# Mutating a nanobody against a transposase IS200-like domain

Target, a transposase IS200-like domain-containing protein: MPRTPRLDITGAAQHVVQRGNDRQACFFRELDYLRYLQELREAALKLDCRVHAYVLMTNHVHLLVTPGTAGAIGRLMQTVGRRYVRALNDTLGRKQGSE

Starting nanobody (VHH), numbered sequentially like the target: QVQLVESGGGLVQAGGSLRLSCVVSGSSVRTVVAGWYRQAPGKQRELVAAIFSGGKTIYVDSVKGRFTISKDNAKKTVYLQMNSLKPEDTADYFCNLDYFENGLTEVWGQGTQVTVSS

In silico complex, binder last:
Amino acid sequence: MPRTPRLDITGAAQHVVQRGNDRQACFFRELDYLRYLQELREAALKLDCRVHAYVLMTNHVHLLVTPGTAGAIGRLMQTVGRRYVRALNDTLGRKQGSE
Amino acid sequence: QVQLVESGGGLVQAGGSLRLSCVVSGSSVRTVVAGWYRQAPGKQRELVAAIFSGGKTIYVDSVKGRFTISKDNAKKTVYLQMNSLKPEDTADYFCNLDYFENGLTEVWGQGTQVTVSS
């Protein structure tokens, strides 16, 4: 995984890209996109991140985000990723991610 | 400020139809997705159907083929056409809108009750 080179500049909008790993698509069904957006909205509120735009693709995500505090974008992406995977496992009953 | 007002709920016999309306009022905003959710007594609120600003629709499996979500941008209204209603469709139905207002946010309506008698 490449390092994130950008400074997390509070109050400035930043372009964020997050990719799925080689063995998983980010999104499997149309409902998955809605669930991701729901988790994104909730985490952004909690972490004081303002999401201005998004593009959700099968294997990666582009966001335009203004962080309210230092390090907030990293925490946002970690929280959204964790919650989204949990939501998929709860809904599908399939052994996706089995963790 | 954006507000949502649902209408069209009521009592209907199994096999019948209802059309729910959700009027979006207040400031003009850039919408992302509108949805209908439902909550039966003692249960968690669950998605029924959603429509993205570009027109793409999503349905949960339990309503697919029976319910149709649509919108009329000129009337700022989102509809849920519910056909072939079953007693298990009995719930409070809520409209939800995700939109951009100083970041991604949401608003809910107050709900409209649908009761399907067997």

All structures and binding effects here were computed from modelled interfaces, and none was measured.

## Round 1: F100N

Binder F100, in CDR3, lay against the target strand residues V51, H52, A53 and Y54. Relative to the starting design, F100N made the predicted interaction far weaker, and it was dropped. The variant could not be placed on the target with confidence. A small polar amide probably could not replace the ring's broad nonpolar surface.

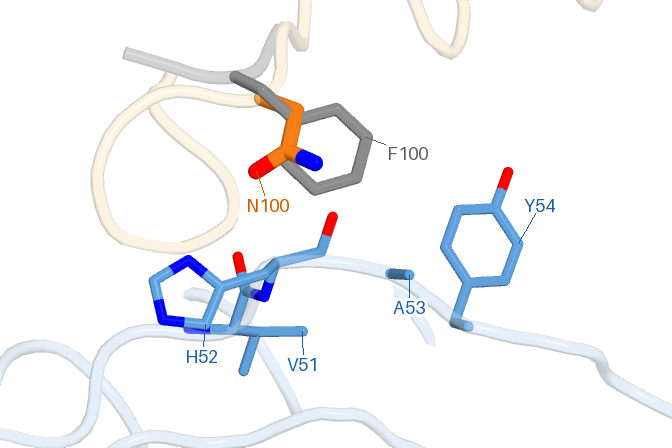
F100N overlaid on the earlier pose by target V51, H52, A53 and Y54, with the old side chain gray, the new one orange and target residues blue. Here and below, any dashes link polar atoms that lie close in one sampled model; a bond that most other predictions lack is treated as absent in the text.

## Round 2: N102G

Binder N102, in CDR3, formed a hydrogen bond with target R50. In a word, the prediction for N102G was "better", and it became the running best. Glycine only grazed R50, so new contacts did not explain the gain. It may have let the loop turn in a way that a side chain hindered.

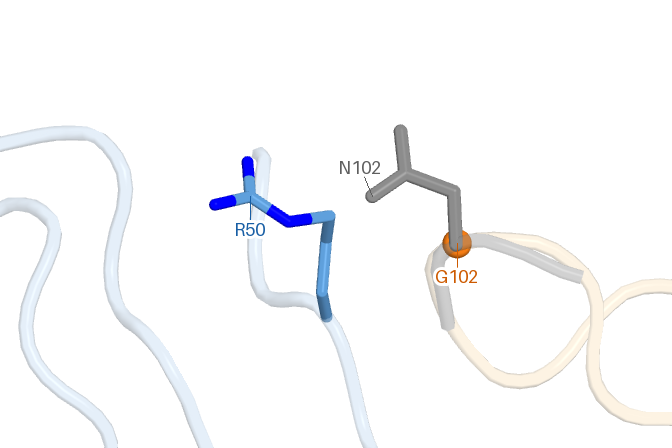
N102G beside target R50.

## Round 3: F100A

F100A cut back the binder ring that covered target V51 through Y54. According to the prediction, it made the binder far worse at holding the target, and F100 stayed. No reliable binding arrangement emerged. Alanine is nonpolar but tiny, which suggested that this position needed bulk.

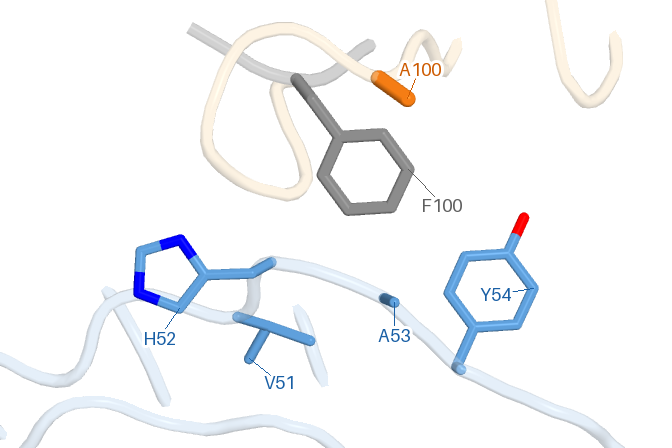
F100A beside target V51, H52, A53 and Y54.

## Round 4: T105I

Binder T105, in CDR3, made only slight contact with target R41. Set against the running best, the T105I variant was a weaker predicted binder and was discarded. Isoleucine reached R41 no better, and binder D98 stopped resting against that arginine. The added bulk seemed to gain nothing while disturbing a nearby contact.

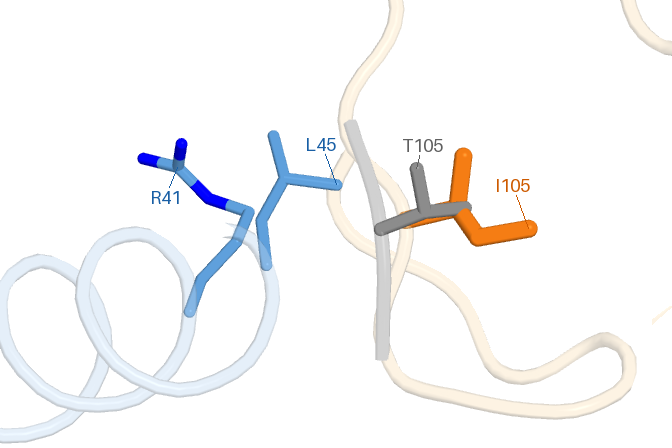
T105I with target R41 and L45.

## Round 5: E106Y

Binder E106, in CDR3, leaned on the target helix residue R41 and formed a salt bridge with it. Relative to the running best, E106Y made the modelled interaction stronger, and it was carried forward.

Tyrosine gave up the salt bridge but spread across target R41, E42 and L45. Binder N96 gained a hydrogen bond to R41 and binder T105 settled against L45, while binder F52 and F100 lost their packing on target L37 and V51, respectively. Wider coverage of the helix probably outweighed the lost charge pair, especially as binder D98 still supplied one.

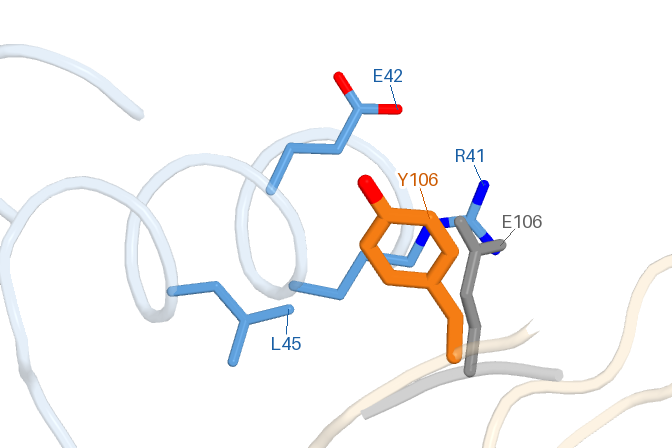
E106Y against target R41, E42 and L45.

## Round 6: Y106R

Binder Y106 now covered target R41, E42 and L45. Summed up briefly, the computed result of Y106R was "much worse", so tyrosine remained. The model found no convincing complex. Arginine could in principle have paired with E42, but repulsion from R41 and loss of the ring probably mattered more.

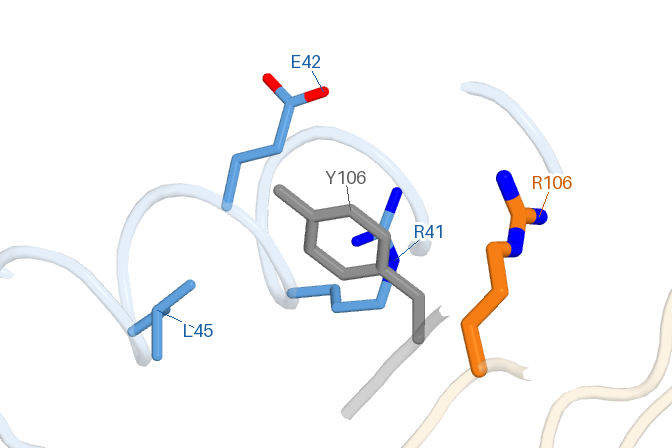
Y106R near target R41, E42 and L45.

## Round 7: Y106D

Y106D put a short acid in place of the binder ring spanning target R41, E42 and L45. According to the prediction, the binder was about as good at holding the target as before, and the running best was unchanged.

Aspartate packed against R41 and formed a salt bridge with it. The binder's N96 and T105 lost their contacts with R41 and L45, but its R30 regained a hydrogen bond to the target H52 backbone and its F100 returned to V51. The gains and losses apparently balanced in this background.

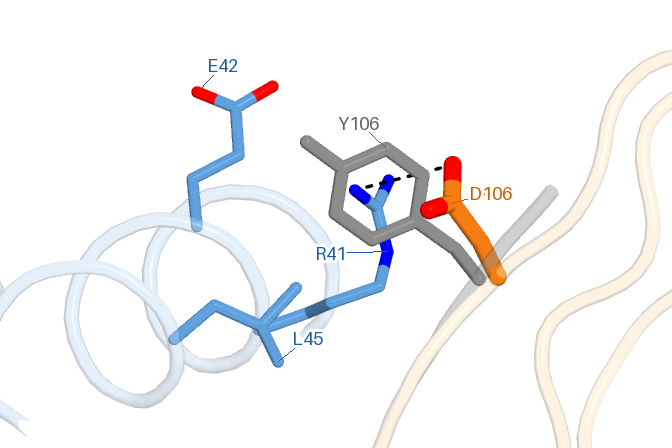
Y106D near target R41, E42 and L45.

## Round 8: L104V

Binder L104, in CDR3, nestled against target L40, R41 and V51 and shared a backbone-to-backbone hydrogen bond with V51. Set against the running best, the L104V variant was predicted to bind far more weakly and was not kept. Valine preserved the hydrogen bond and the R41 and V51 contacts but fell short of L40. Leucine's extra reach probably filled the space between the target's helix and strand.

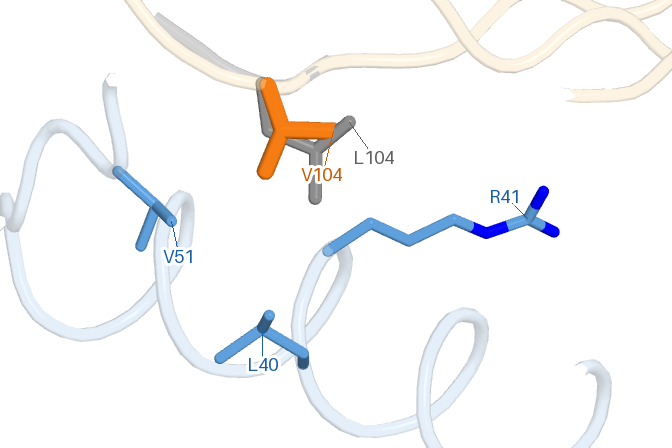
L104V with target L40, R41 and V51.

## Round 9: I58Y

Binder I58, in CDR2, rested on the target helix residues E30, L31 and L34. Relative to the running best, I58Y weakened the predicted interaction, so isoleucine stayed. Tyrosine kept E30 and L31 but lost L34, although the binder's R30 bond to the target H52 backbone and its F100 contact with V51 reappeared. A compact aliphatic group likely fitted the two leucines better than a long, flat ring.

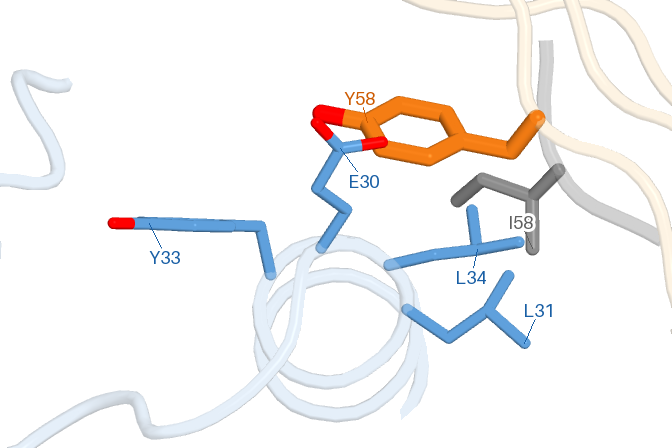
I58Y with target E30, L31, Y33 and L34.

## Round 10: V32G

Binder V32, in CDR1, sat against target Y54. The one-word prediction for V32G was "better", and it joined N102G and E106Y in the running best.

Glycine hardly reached Y54, but contacts shifted around it. Binder F52 gained packing on target Y33 and L37, and binder R30 recovered its hydrogen bond to the H52 backbone. Binder V33 eased away from target L34, and binder D98 lost its packing on R41 while keeping the salt bridge. Removing the valine may have let CDR1 and CDR2 seat more comfortably.

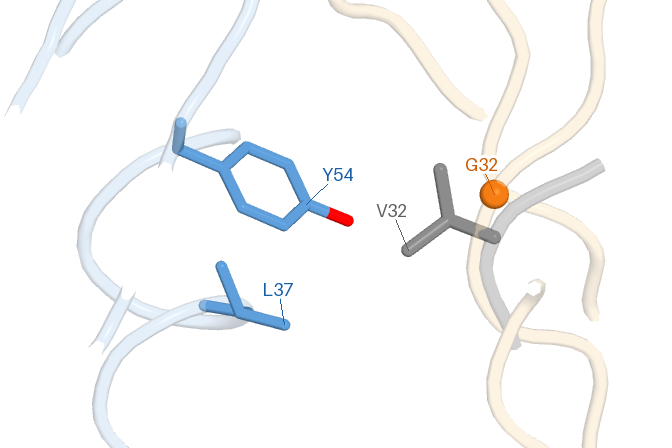
V32G near target L37 and Y54.

## Round 11: Y106E

Y106E restored the original glutamate where binder Y106 covered target R41, E42 and L45 and now also hydrogen-bonded to E42. According to the prediction, it made the binder worse at holding the target, and it was set aside.

Glutamate contacted only R41, with a salt bridge. The binder's V33 gained contacts with target L37 and Y54, and its A50 with L34. However, its Y37 lost a hydrogen bond to target Q38, and its K56 lost both packing and a salt bridge with E30. As in round 5, the ring's wider coverage seemed worth more than glutamate's charge.

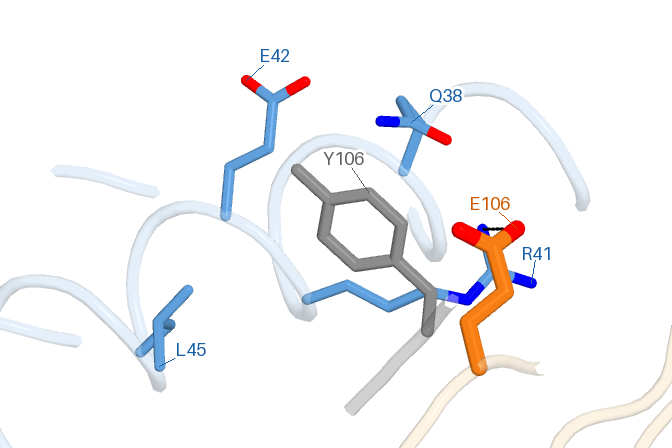
Y106E with target Q38, R41, E42 and L45.

## Round 12: Y106D

Y106D was tried again, now with G32 present and binder Y106 hydrogen-bonded to target E42 as well as packed along the helix. Set against the running best, this variant was a far weaker predicted binder, and Y106 was retained.

Aspartate again paired with R41, but binder N96 lost its bond to R41 and binder L104 lost target L40. The compensating contacts of round 7 were already in place this time, perhaps leaving nothing to offset the losses. The same mutation could thus fare differently in designs one residue apart.

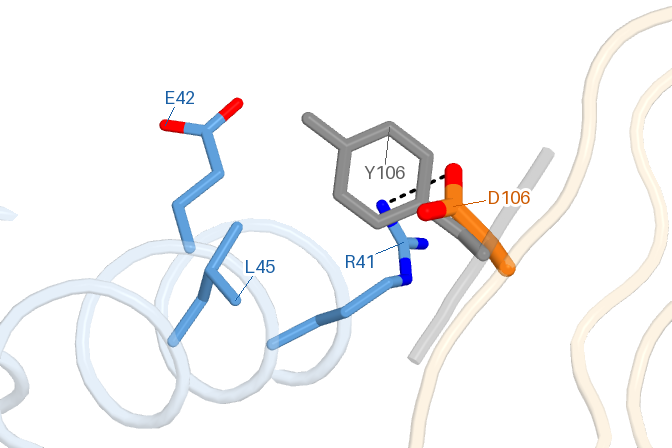
Y106D beside target R41, E42 and L45.

## Round 13: F52R

Binder F52, in CDR2, lay on target Y33, L34 and L37. Relative to the running best, F52R left the modelled interaction neither clearly stronger nor weaker, and it was not adopted. Arginine kept Y33 and formed a salt bridge with target E30, but gave up both leucines. Binder A50 took over from binder I58 in contacting L34. The charge pair seemed to roughly repay the lost nonpolar packing.

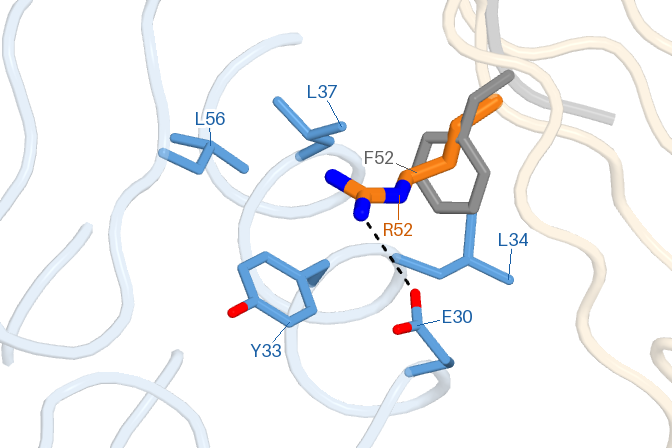
F52R with target E30, Y33, L34, L37 and L56.

## Round 14: D98N

Binder D98, in CDR3, formed a salt bridge with target R41. In short, the prediction for D98N was "much worse", and aspartate stayed. The variant had no dependable modelled position on the target. Asparagine is nearly the same size but neutral, so the negative charge was probably what mattered, all the more with E106 gone.

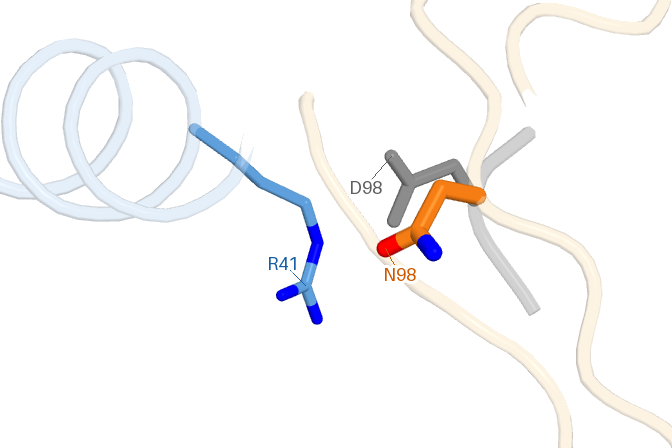
D98N beside target R41.

## Round 15: F100L

Binder F100 packed against target V51, H52 and Y54 in the running best. According to the prediction, F100L made the binder far worse at holding the target, and it was dropped. Leucine only brushed V51 and H52. Binder F52 also lost target L37, and binder Y106 its bond to E42. Together with asparagine and alanine, this suggested that the strand needed a large, flat ring, and that nonpolar character alone was insufficient.

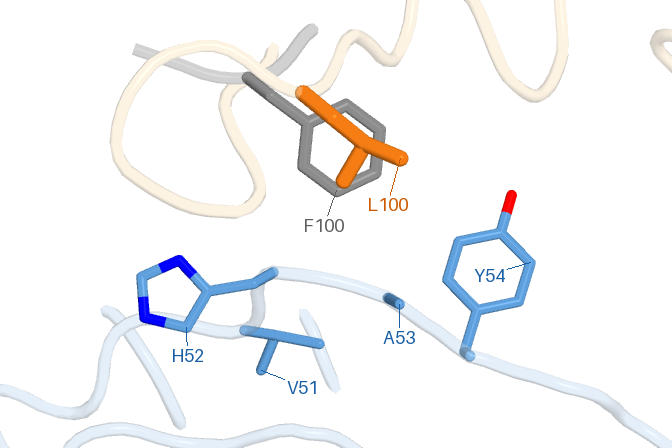
F100L beside target V51, H52, A53 and Y54.

## Round 16: G102A

Binder G102 made only faint contact with target R50 and H52. Set against the running best, the G102A variant was a weaker predicted binder, so glycine was kept.

Alanine still just skimmed R50. The binder's V33 and A50 gained contacts, but its Y37, K56 and N96 lost interactions with target Q38, E30 and R41, respectively. Since glycine outperformed both asparagine and alanine, its backbone freedom likely helped to position the loop.

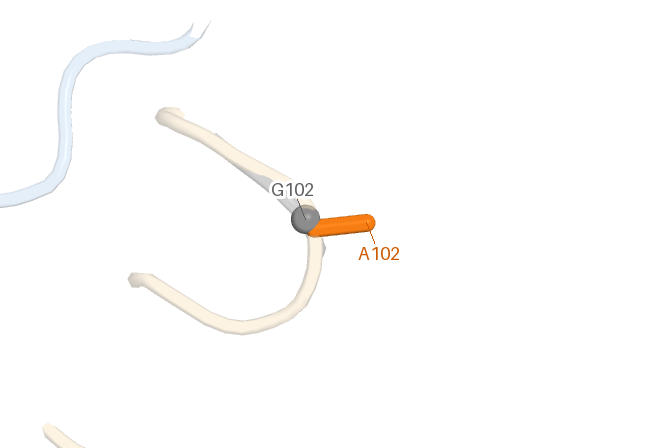
G102A, with no target residue close enough to be drawn.

## Round 17: Y106R

Y106R was revisited with G32 present, replacing the binder ring that covered target R41, E42 and L45 and bonded to E42. Relative to the running best, it made the predicted interaction far weaker and was discarded. As in round 6, no trustworthy complex was obtained, consistent with a positive charge being poorly tolerated beside R41.

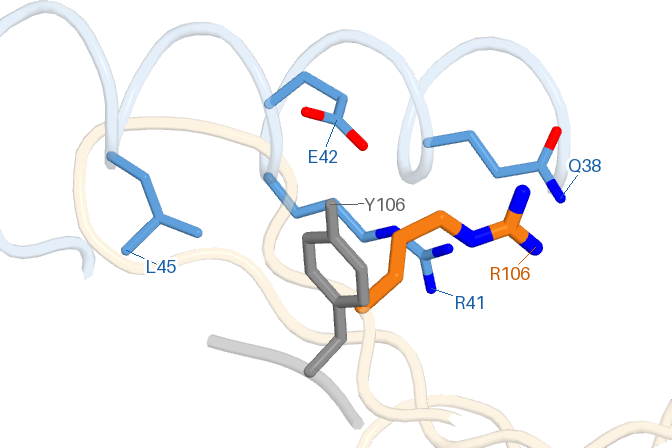
Y106R overlaid on the earlier pose, with target Q38, R41, E42 and L45.

## Round 18: V33L

Binder V33, in CDR1, lightly touched target L34, L37 and Y54. In a word, the prediction for V33L was "neutral", and the running best stood. Leucine packed more fully on L34 and L37, and the contacts did not explain why this brought no gain.

## The overall best design

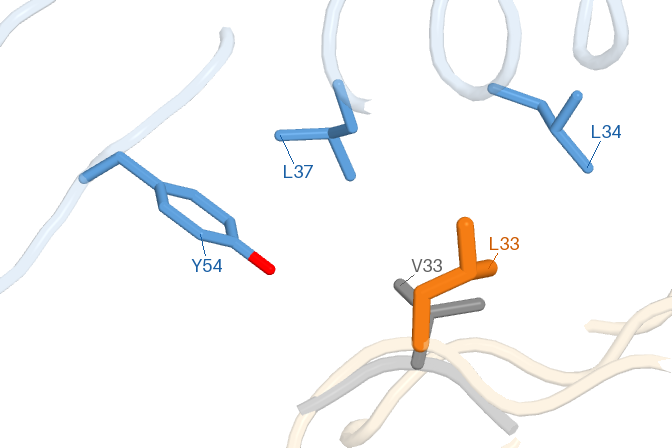
V33L with target L34, L37 and Y54.

The overall best carried V32G/N102G/E106Y. It was predicted to bind far better than the starting nanobody, with a confidently modelled interface.

Final sequence: QVQLVESGGGLVQAGGSLRLSCVVSGSSVRTGVAGWYRQAPGKQRELVAAIFSGGKTIYVDSVKGRFTISKDNAKKTVYLQMNSLKPEDTADYFCNLDYFEGGLTYVWGQGTQVTVSS

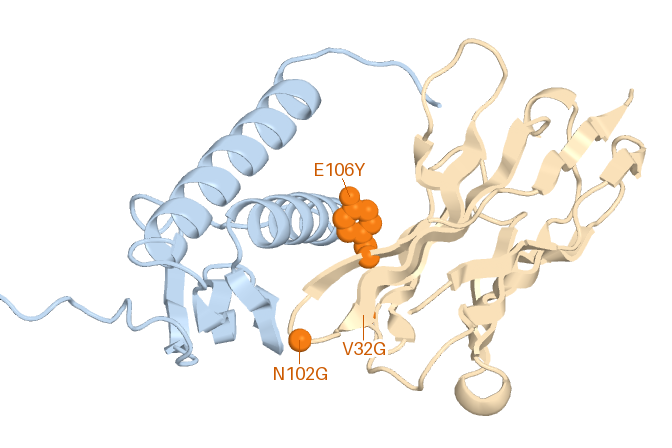
The whole final complex, with the target pale blue, the binder pale orange and side chains that differ from the start as orange spheres.

## What this target wants from a binder

The predictions favored an interface anchored by CDR3. Binder position 100 needed phenylalanine's aromatic surface over target V51, H52 and Y54. Position 104 needed leucine's reach to target L40, beside its backbone bond to V51. Position 98 needed a negative charge facing target R41. At 106, tyrosine spanning target R41, E42 and L45 was the most dependable choice, while acids at best matched it.

On the target's E30 to L37 stretch, the predictions favored isoleucine over tyrosine at binder position 58. Position 52 accepted either phenylalanine against the leucines or arginine paired with E30, and position 33 took valine or leucine. Glycine was preferred at binder positions 32 and 102, probably because it let the neighboring residues fit.

The predictions argued against shrinking binder residues 100 or 104, neutralizing D98, placing arginine at 106, and adding bulk at 102 or isoleucine at 105.